Mutations in a minibinder against an Aerococcaceae reverse transcriptase-like protein

The target is a reverse transcriptase-like protein from Aerococcaceae.

Target sequence: MLKIYIDAAFQSKTRTAGLAIIINDDGQQTPYKIRIEDVYDNHQAEFFALDQVLKLLEVNEQLDETLFIHSDSKIVVQSVQKSYVKEEHYREILKRILMRLEKAPLAFIKWIPEKENRGADQLAKQALHQQGKLMSWIE

Starting binder sequence: MSSESPEERIEKIKIIKEIIKILAKKGMSPETLVDIQVKLMERADVDDLEEMLEQLKERYEKKN

Backbone model:
Amino acid sequence: MLKIYIDAAFQSKTRTAGLAIIINDDGQQTPYKIRIEDVYDNHQAEFFALDQVLKLLEVNEQLDETLFIHSDSKIVVQSVQKSYVKEEHYREILKRILMRLEKAPLAFIKWIPEKENRGADQLAKQALHQQGKLMSWIE
Amino acid sequence: MSSESPEERIEKIKIIKEIIKILAKKGMSPETLVDIQVKLMERADVDDLEEMLEQLKERYEKKN
Repeated sequence: MLKIYIDAAFQSKTRTAGLAIIINDDGQQTPYKIRIEDVYDNHQAEFFALDQVLKLLEVNEQLDETLFIHSDSKIVVQSVQKSYVKEEHYREILKRILMRLEKAPLAFIKWIPEKENRGADQLAKQALHQQGKLMSWIE
Repeated sequence: MSSESPEERIEKIKIIKEIIKILAKKGMSPETLVDIQVKLMERADVDDLEEMLEQLKERYEKKN
């Protein structure tokens, strides 16, 4: 069983984002930070964070675990729950997310307030500013 | 380790039983169900279990 927290920090002038993933496995927390470029907006960055955690879990053969995924992005949570998003810039990312979630029968995504996601928020800002060890993007 | 009230423990057991019933109806193996039940009892709080149960009910119990 894994408790997962994701967030993203977006810088509009440079169109860059920092992505944060925190995986809690029975009290053991593992942080991940990814920096990316050519990001459309802050919402797309949040979708990328979810896409990347699912790819990470797949590489680690953990998609069949019980997964509690926490996001402070209403659009990400609602889009996944409805399997639909109107905005074309998010459709391809959402499609990849949904295809991976078909392999994760015990994955549950939950919205949380920003105040409850401070650890992931700080990590995302660190990634944006290239502070500390960054993980490479997972193709 | 947080201390769990007797009321909280009773509530967790009730929710876990409902979760396991839904997953069993969806054809999960007995070995998988036992593993899930043990992990939920040891690691999940009431809020996690309520969210899981709500989403499972929406996926599997109510059809339009």

None of these binders has been made or assayed, so every structure and binding effect here is a computed prediction.

1. The starting binder is the first template, meaning the best design so far, against which a mutation is judged. L56Q changes a helix 3 leucine that rests against target F108. The mutation is expected to hurt. The variant has no reliable placement on the target, but a polar amide is probably a poorer partner than leucine for an aromatic ring.

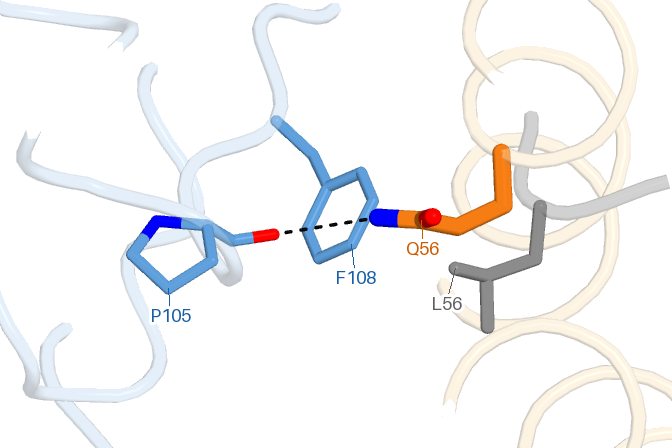
L56Q beside target P105 and F108, with the old side chain gray, the new one orange and target residues blue. Only one of the repeated predictions is pictured each time, with dashes for its possible hydrogen bonds; the discussion ignores those that don't recur across predictions.

2. R43P replaces a helix 2 arginine that lies against target M1 and D26 and forms salt bridges with target D25 and D26. The variant is predicted to bind more weakly, and its docking is uncertain. Proline cannot pair with the aspartates and may also distort the helix.

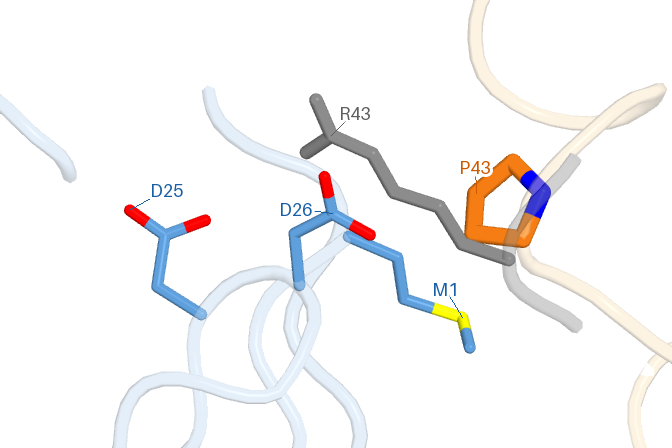
R43P with target M1, D25 and D26.

3. In helix 3, binder D48 forms a salt bridge with target K3 and touches target F68. D48T is expected to hurt. No dependable complex emerges, though losing the negative charge opposite the lysine is a plausible cause.

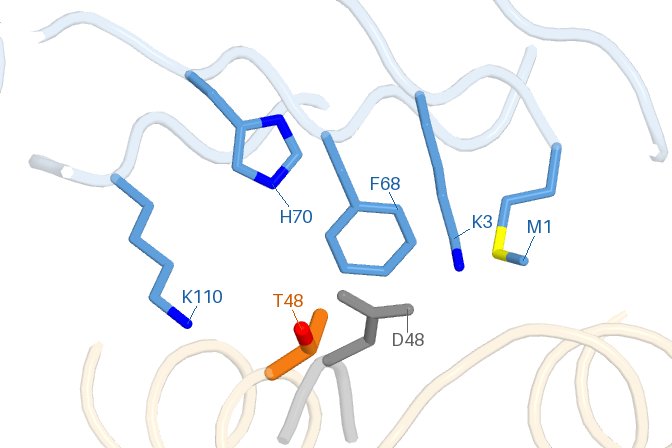
D48T among target M1, K3, F68, H70 and K110.

4. Q55F alters a helix 3 glutamine that leans on target F108 and hydrogen bonds to the backbone of target I109. Weaker binding is predicted, with no clear binding mode. A phenyl ring cannot make that hydrogen bond, which may matter more than any packing it offers.

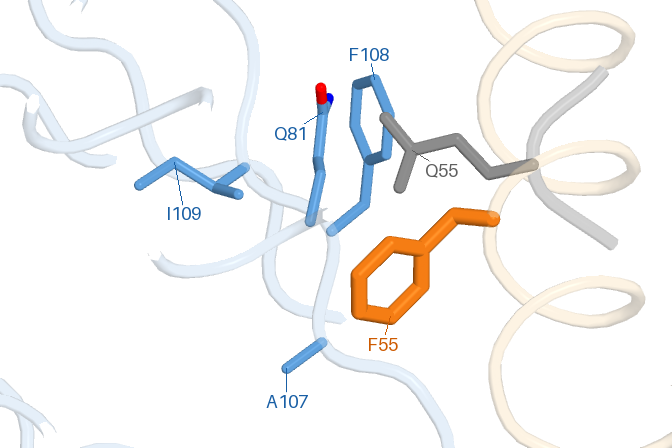
Q55F near target Q81, A107, F108 and I109.

5. Binder L23, in helix 1, sits against target L106, and this trial tests L23N. The mutation is expected to hurt. The new contacts cannot be trusted, but asparagine is likely too polar to stand in for one leucine meeting another.

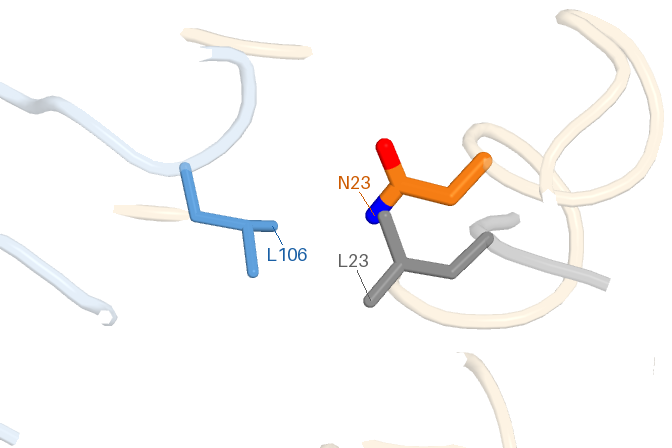
L23N next to target L106.

6. L23K puts a lysine in place of the same leucine facing target L106. This variant is predicted to bind much more weakly and finds no convincing position. A charge is presumably even harder to accommodate at this greasy spot than a neutral amide.

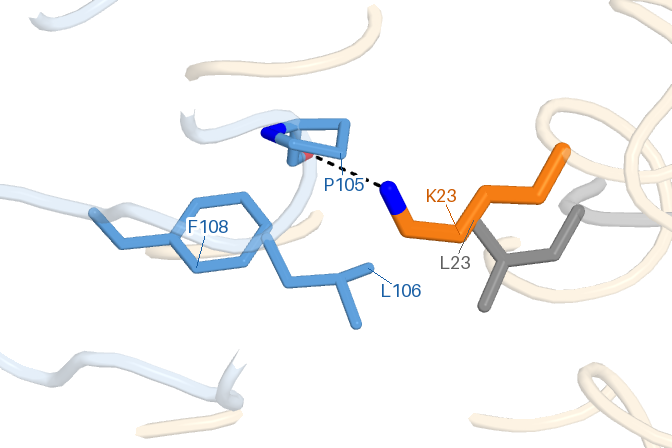
L23K with target P105, L106 and F108.

7. R59Y swaps out a helix 3 arginine that hydrogen bonds to the backbone of target A107 and touches target F108. The change is expected to hurt, so the starting binder is still the template. The bound arrangement is uncertain, but tyrosine may be too rigid to reach the backbone as arginine does.

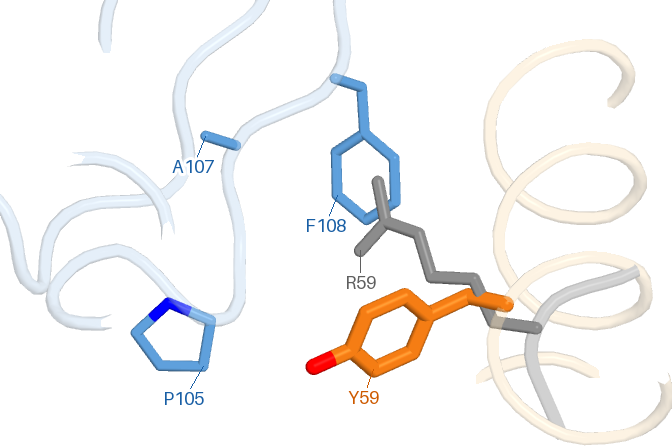
R59Y, overlaid on the template's pose, with target P105, A107 and F108.

8. K39E reverses the charge of a helix 2 lysine that only grazes target M1 and E65. The variant is predicted to bind more tightly and becomes the template. Binder E39 settles against target M1 and hydrogen bonds to its backbone and to target T66. Glutamate probably suits the amino end of the target chain better than lysine, enough to offset the like charge of target E65 nearby.

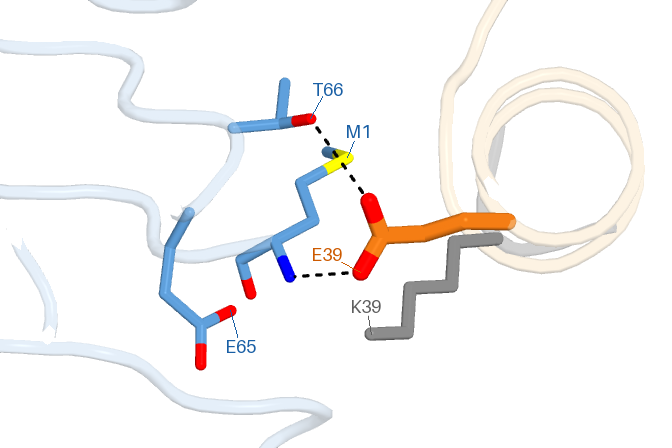
K39E beside target M1, E65 and T66.

9. I16L changes a helix 1 residue that has no lasting contact with the target. The mutation is expected to help and joins K39E in the template. The leucine also stays off the target, and binder E39 loses its hydrogen bond to target T66, so the contacts do not explain the gain. Leucine's greater preference for helices might contribute.

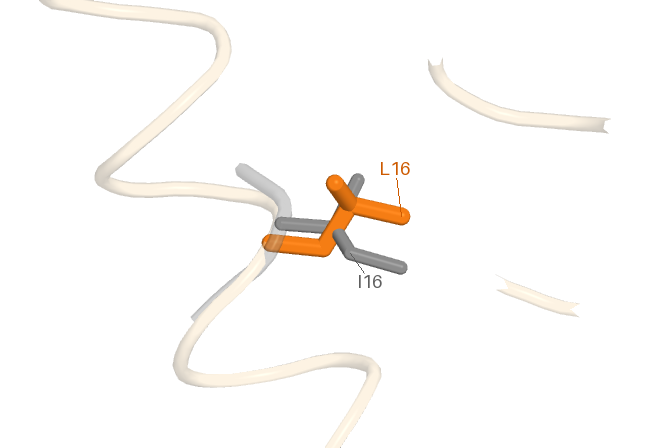
I16L, with no target residue close enough to draw.

10. M52A trims a helix 3 methionine that lies against target F68 and F108. Tighter binding is predicted, and the template now carries K39E, I16L and M52A. Alanine still touches both rings. Binder M28 now reaches target P105 and binder L40 meets target T66, while binder R59 comes off target F108. The smaller side chain may let the helices seat more comfortably on the target's strands.

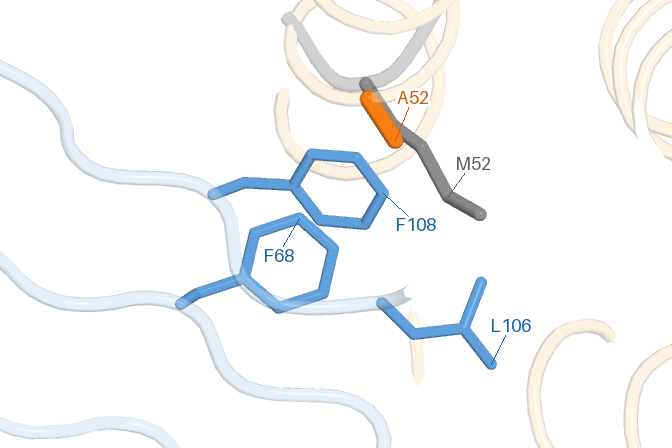
M52A with target F68, L106 and F108.

11. R43Q removes the charge from the binder residue that pairs with target D25 and D26 and touches target M1. The variant is predicted to bind more weakly. Glutamine keeps only the contact with target M1, and at target T66 the binder E39 hydrogen bond returns as binder L40 lets go. The lost salt bridges are the likeliest cause.

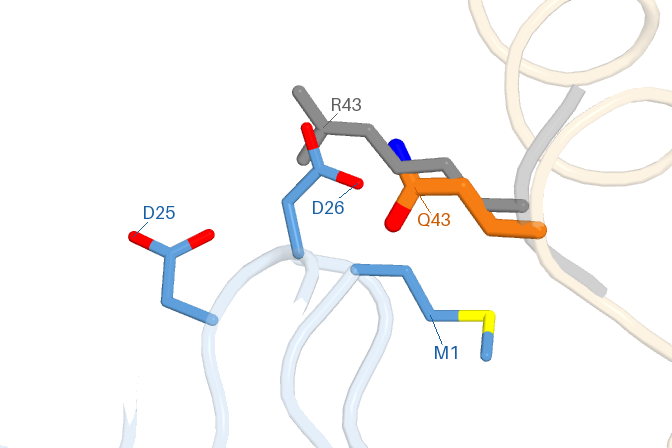
R43Q near target M1, D25 and D26.

12. K26H replaces a helix 1 lysine that does not consistently reach the target. Predicted binding is essentially unchanged, and the template keeps its lysine. Histidine forms no stable contact either, which suggests this position matters little to the interface.

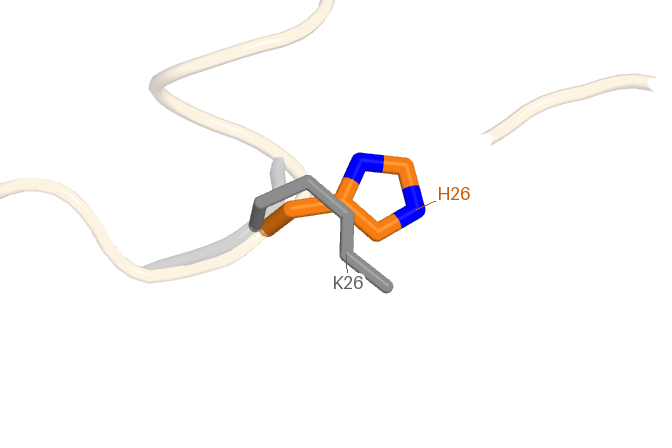
K26H, with no target residue near enough to show.

13. R43F puts an aromatic ring where the binder's arginine meets target M1, D25 and D26. This is expected to hurt badly. Phenylalanine touches target M1 and D26 and gains a backbone hydrogen bond with target K3, but the salt bridges vanish and binder A44 leaves target M1. Together with the proline and glutamine results, this suggests the acidic pair needs a positive partner that bulk cannot replace.

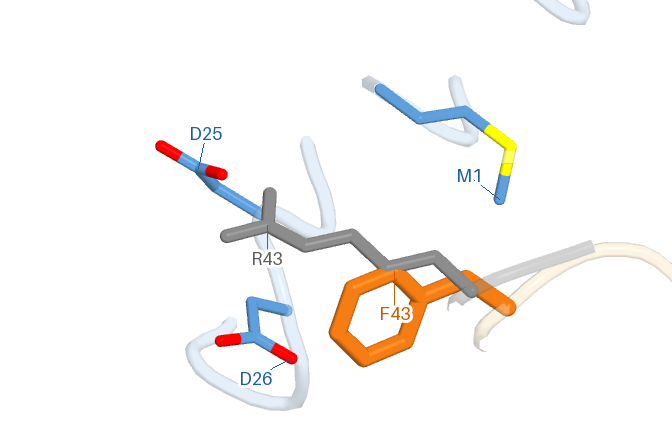
R43F beside target M1, D25 and D26.

14. Q55V shortens the binder glutamine that touches target F108 and bonds to the target I109 backbone. Much weaker binding is predicted. Valine keeps the ring contact but loses the hydrogen bond. Binder L40 shifts from target T66 to F68, and binder E39 regains its bond to target T66. As with Q55F, the missing backbone bond is a likely cause, and valine's poor fit in helices may add to it.

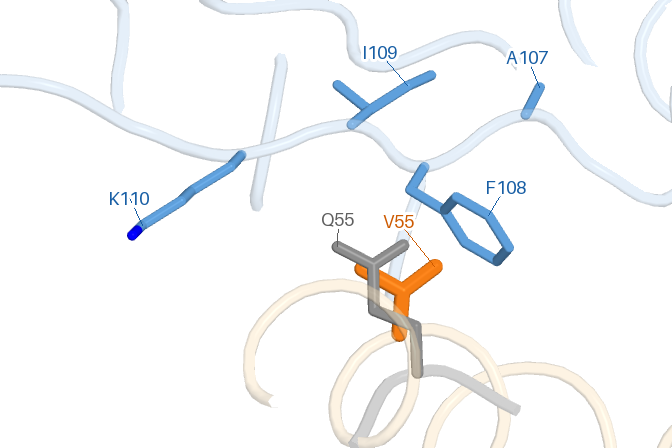
Q55V with target A107, F108, I109 and K110.

15. L23F enlarges the helix 1 leucine that contacts target L106. The variant is predicted to bind far more weakly. The ring still meets target L106, but binder M28 parts from target P105 and binder L40 from target T66, although binder E39 bonds to that threonine again. The extra bulk may nudge the binder out of position, so being hydrophobic is apparently not enough here.

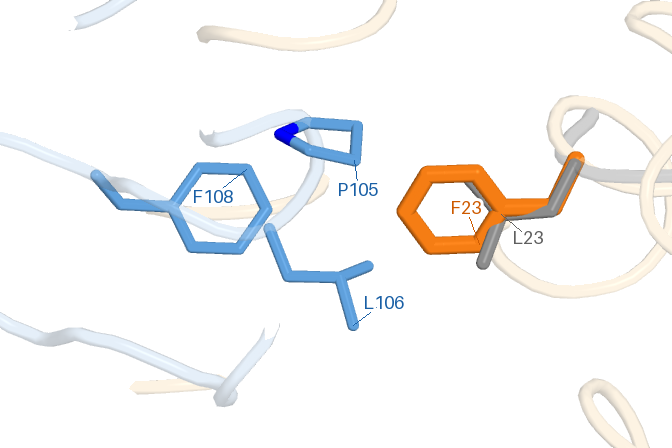
L23F near target P105, L106 and F108.

16. E51K reverses the charge of a helix 3 glutamate that lies alongside target K110. The mutation is expected to hurt a great deal. The new lysine has no persistent target contact, and the binder docks in a different way. Repulsion between the lysines is a reasonable explanation, even though the glutamate shows no salt bridge there.

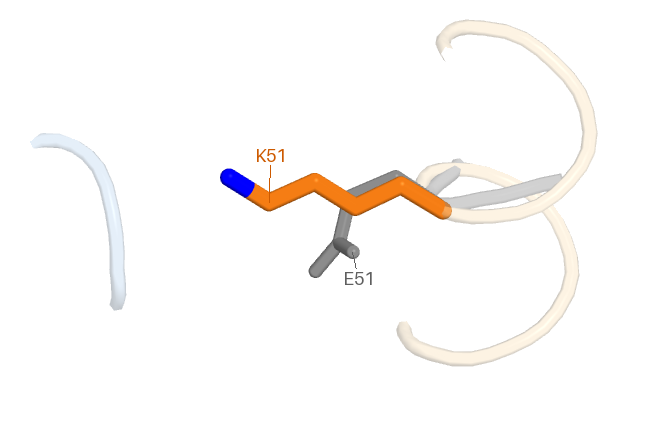
E51K, with the old binder overlaid on the new pose and no target residue close enough to draw.

17. Binder A44 sits in the loop between helices 2 and 3, touching target M1. With A44F, the binder is predicted to bind much more weakly and cannot be placed with confidence. There is probably too little room for a ring where the methyl group fits.

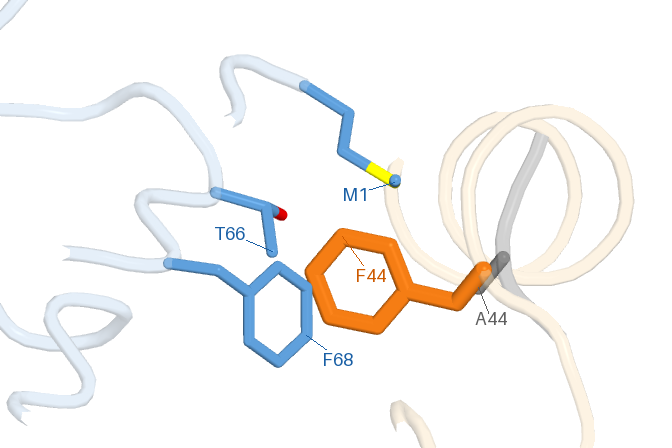
A44F, overlaid on the template's pose, with target M1, T66 and F68.

18. L23K is tried again opposite target L106, this time on the template carrying K39E, I16L and M52A. It is expected to hurt severely, as before, and yields no trustworthy complex. The gains elsewhere apparently cannot pay for a charge in this nonpolar contact.

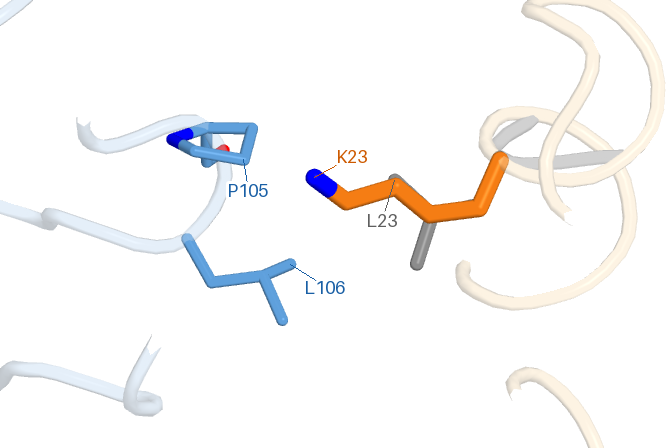
L23K, overlaid on the template's pose, with target P105 and L106.

19. D48E adds a methylene to the binder aspartate that pairs with target K3 and touches target F68. The variant is predicted to bind far more weakly. Glutamate keeps both interactions and also presses against target K3. Binder R43 gains a backbone hydrogen bond with that lysine, while binder L40 loses target T66. These contacts do not readily explain so large a drop, though the longer side chain may disturb the seating.

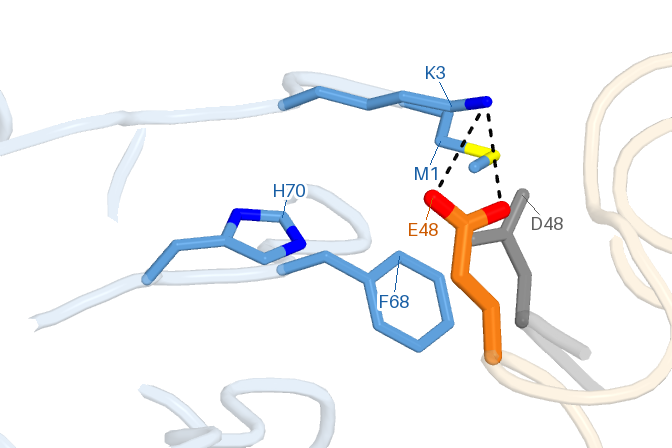
D48E among target M1, K3, F68 and H70.

The best design overall is the template from trial 10, with I16L, K39E and M52A. It is predicted to bind much more tightly than the starting binder, and its interface is modelled with confidence.

Final binder sequence: MSSESPEERIEKIKILKEIIKILAKKGMSPETLVDIQVELMERADVDDLEEALEQLKERYEKKN

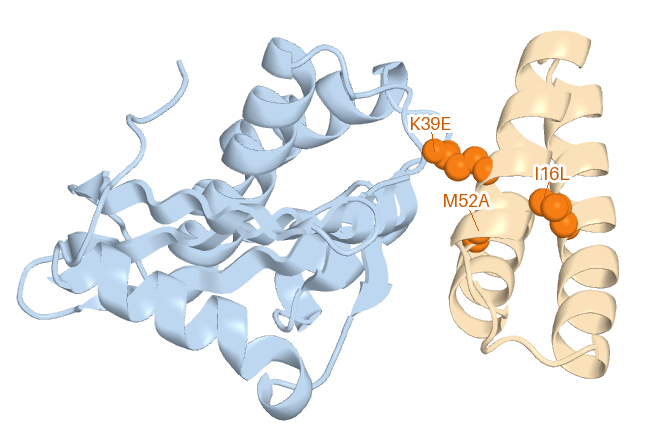
The whole final complex, with the target pale blue, the binder pale orange and the side chains that differ from the start as orange spheres.

The predictions favor a binder that covers target F68, L106 and F108 with nonpolar side chains of modest size. Alanine is preferred to methionine at binder position 52, and leucine beats the alternatives tried at 23 and 56. Binder M28 and I36 add to the cover on target L106, and binder L40 rests on target T66. Away from the interface, leucine is favored over isoleucine at binder position 16.

Around that patch, the predictions favor specific polar partners. These are binder E39 at the target M1 backbone, binder R43 at target D25 and D26, binder D48 at target K3, and binder E51 beside target K110. Binder Q55 hydrogen bonds to the target backbone at I109, and binder R59 does so at target P105 and A107.

On the binder, the predictions argue against polar side chains at 23 and 56, aromatic rings at 23, 44 and 59, a lysine at 51, and losing either the charge at 43 or the hydrogen bond at 55. At 48 they favor aspartate itself, since even glutamate, with the same charge and salt bridge, is expected to hurt greatly.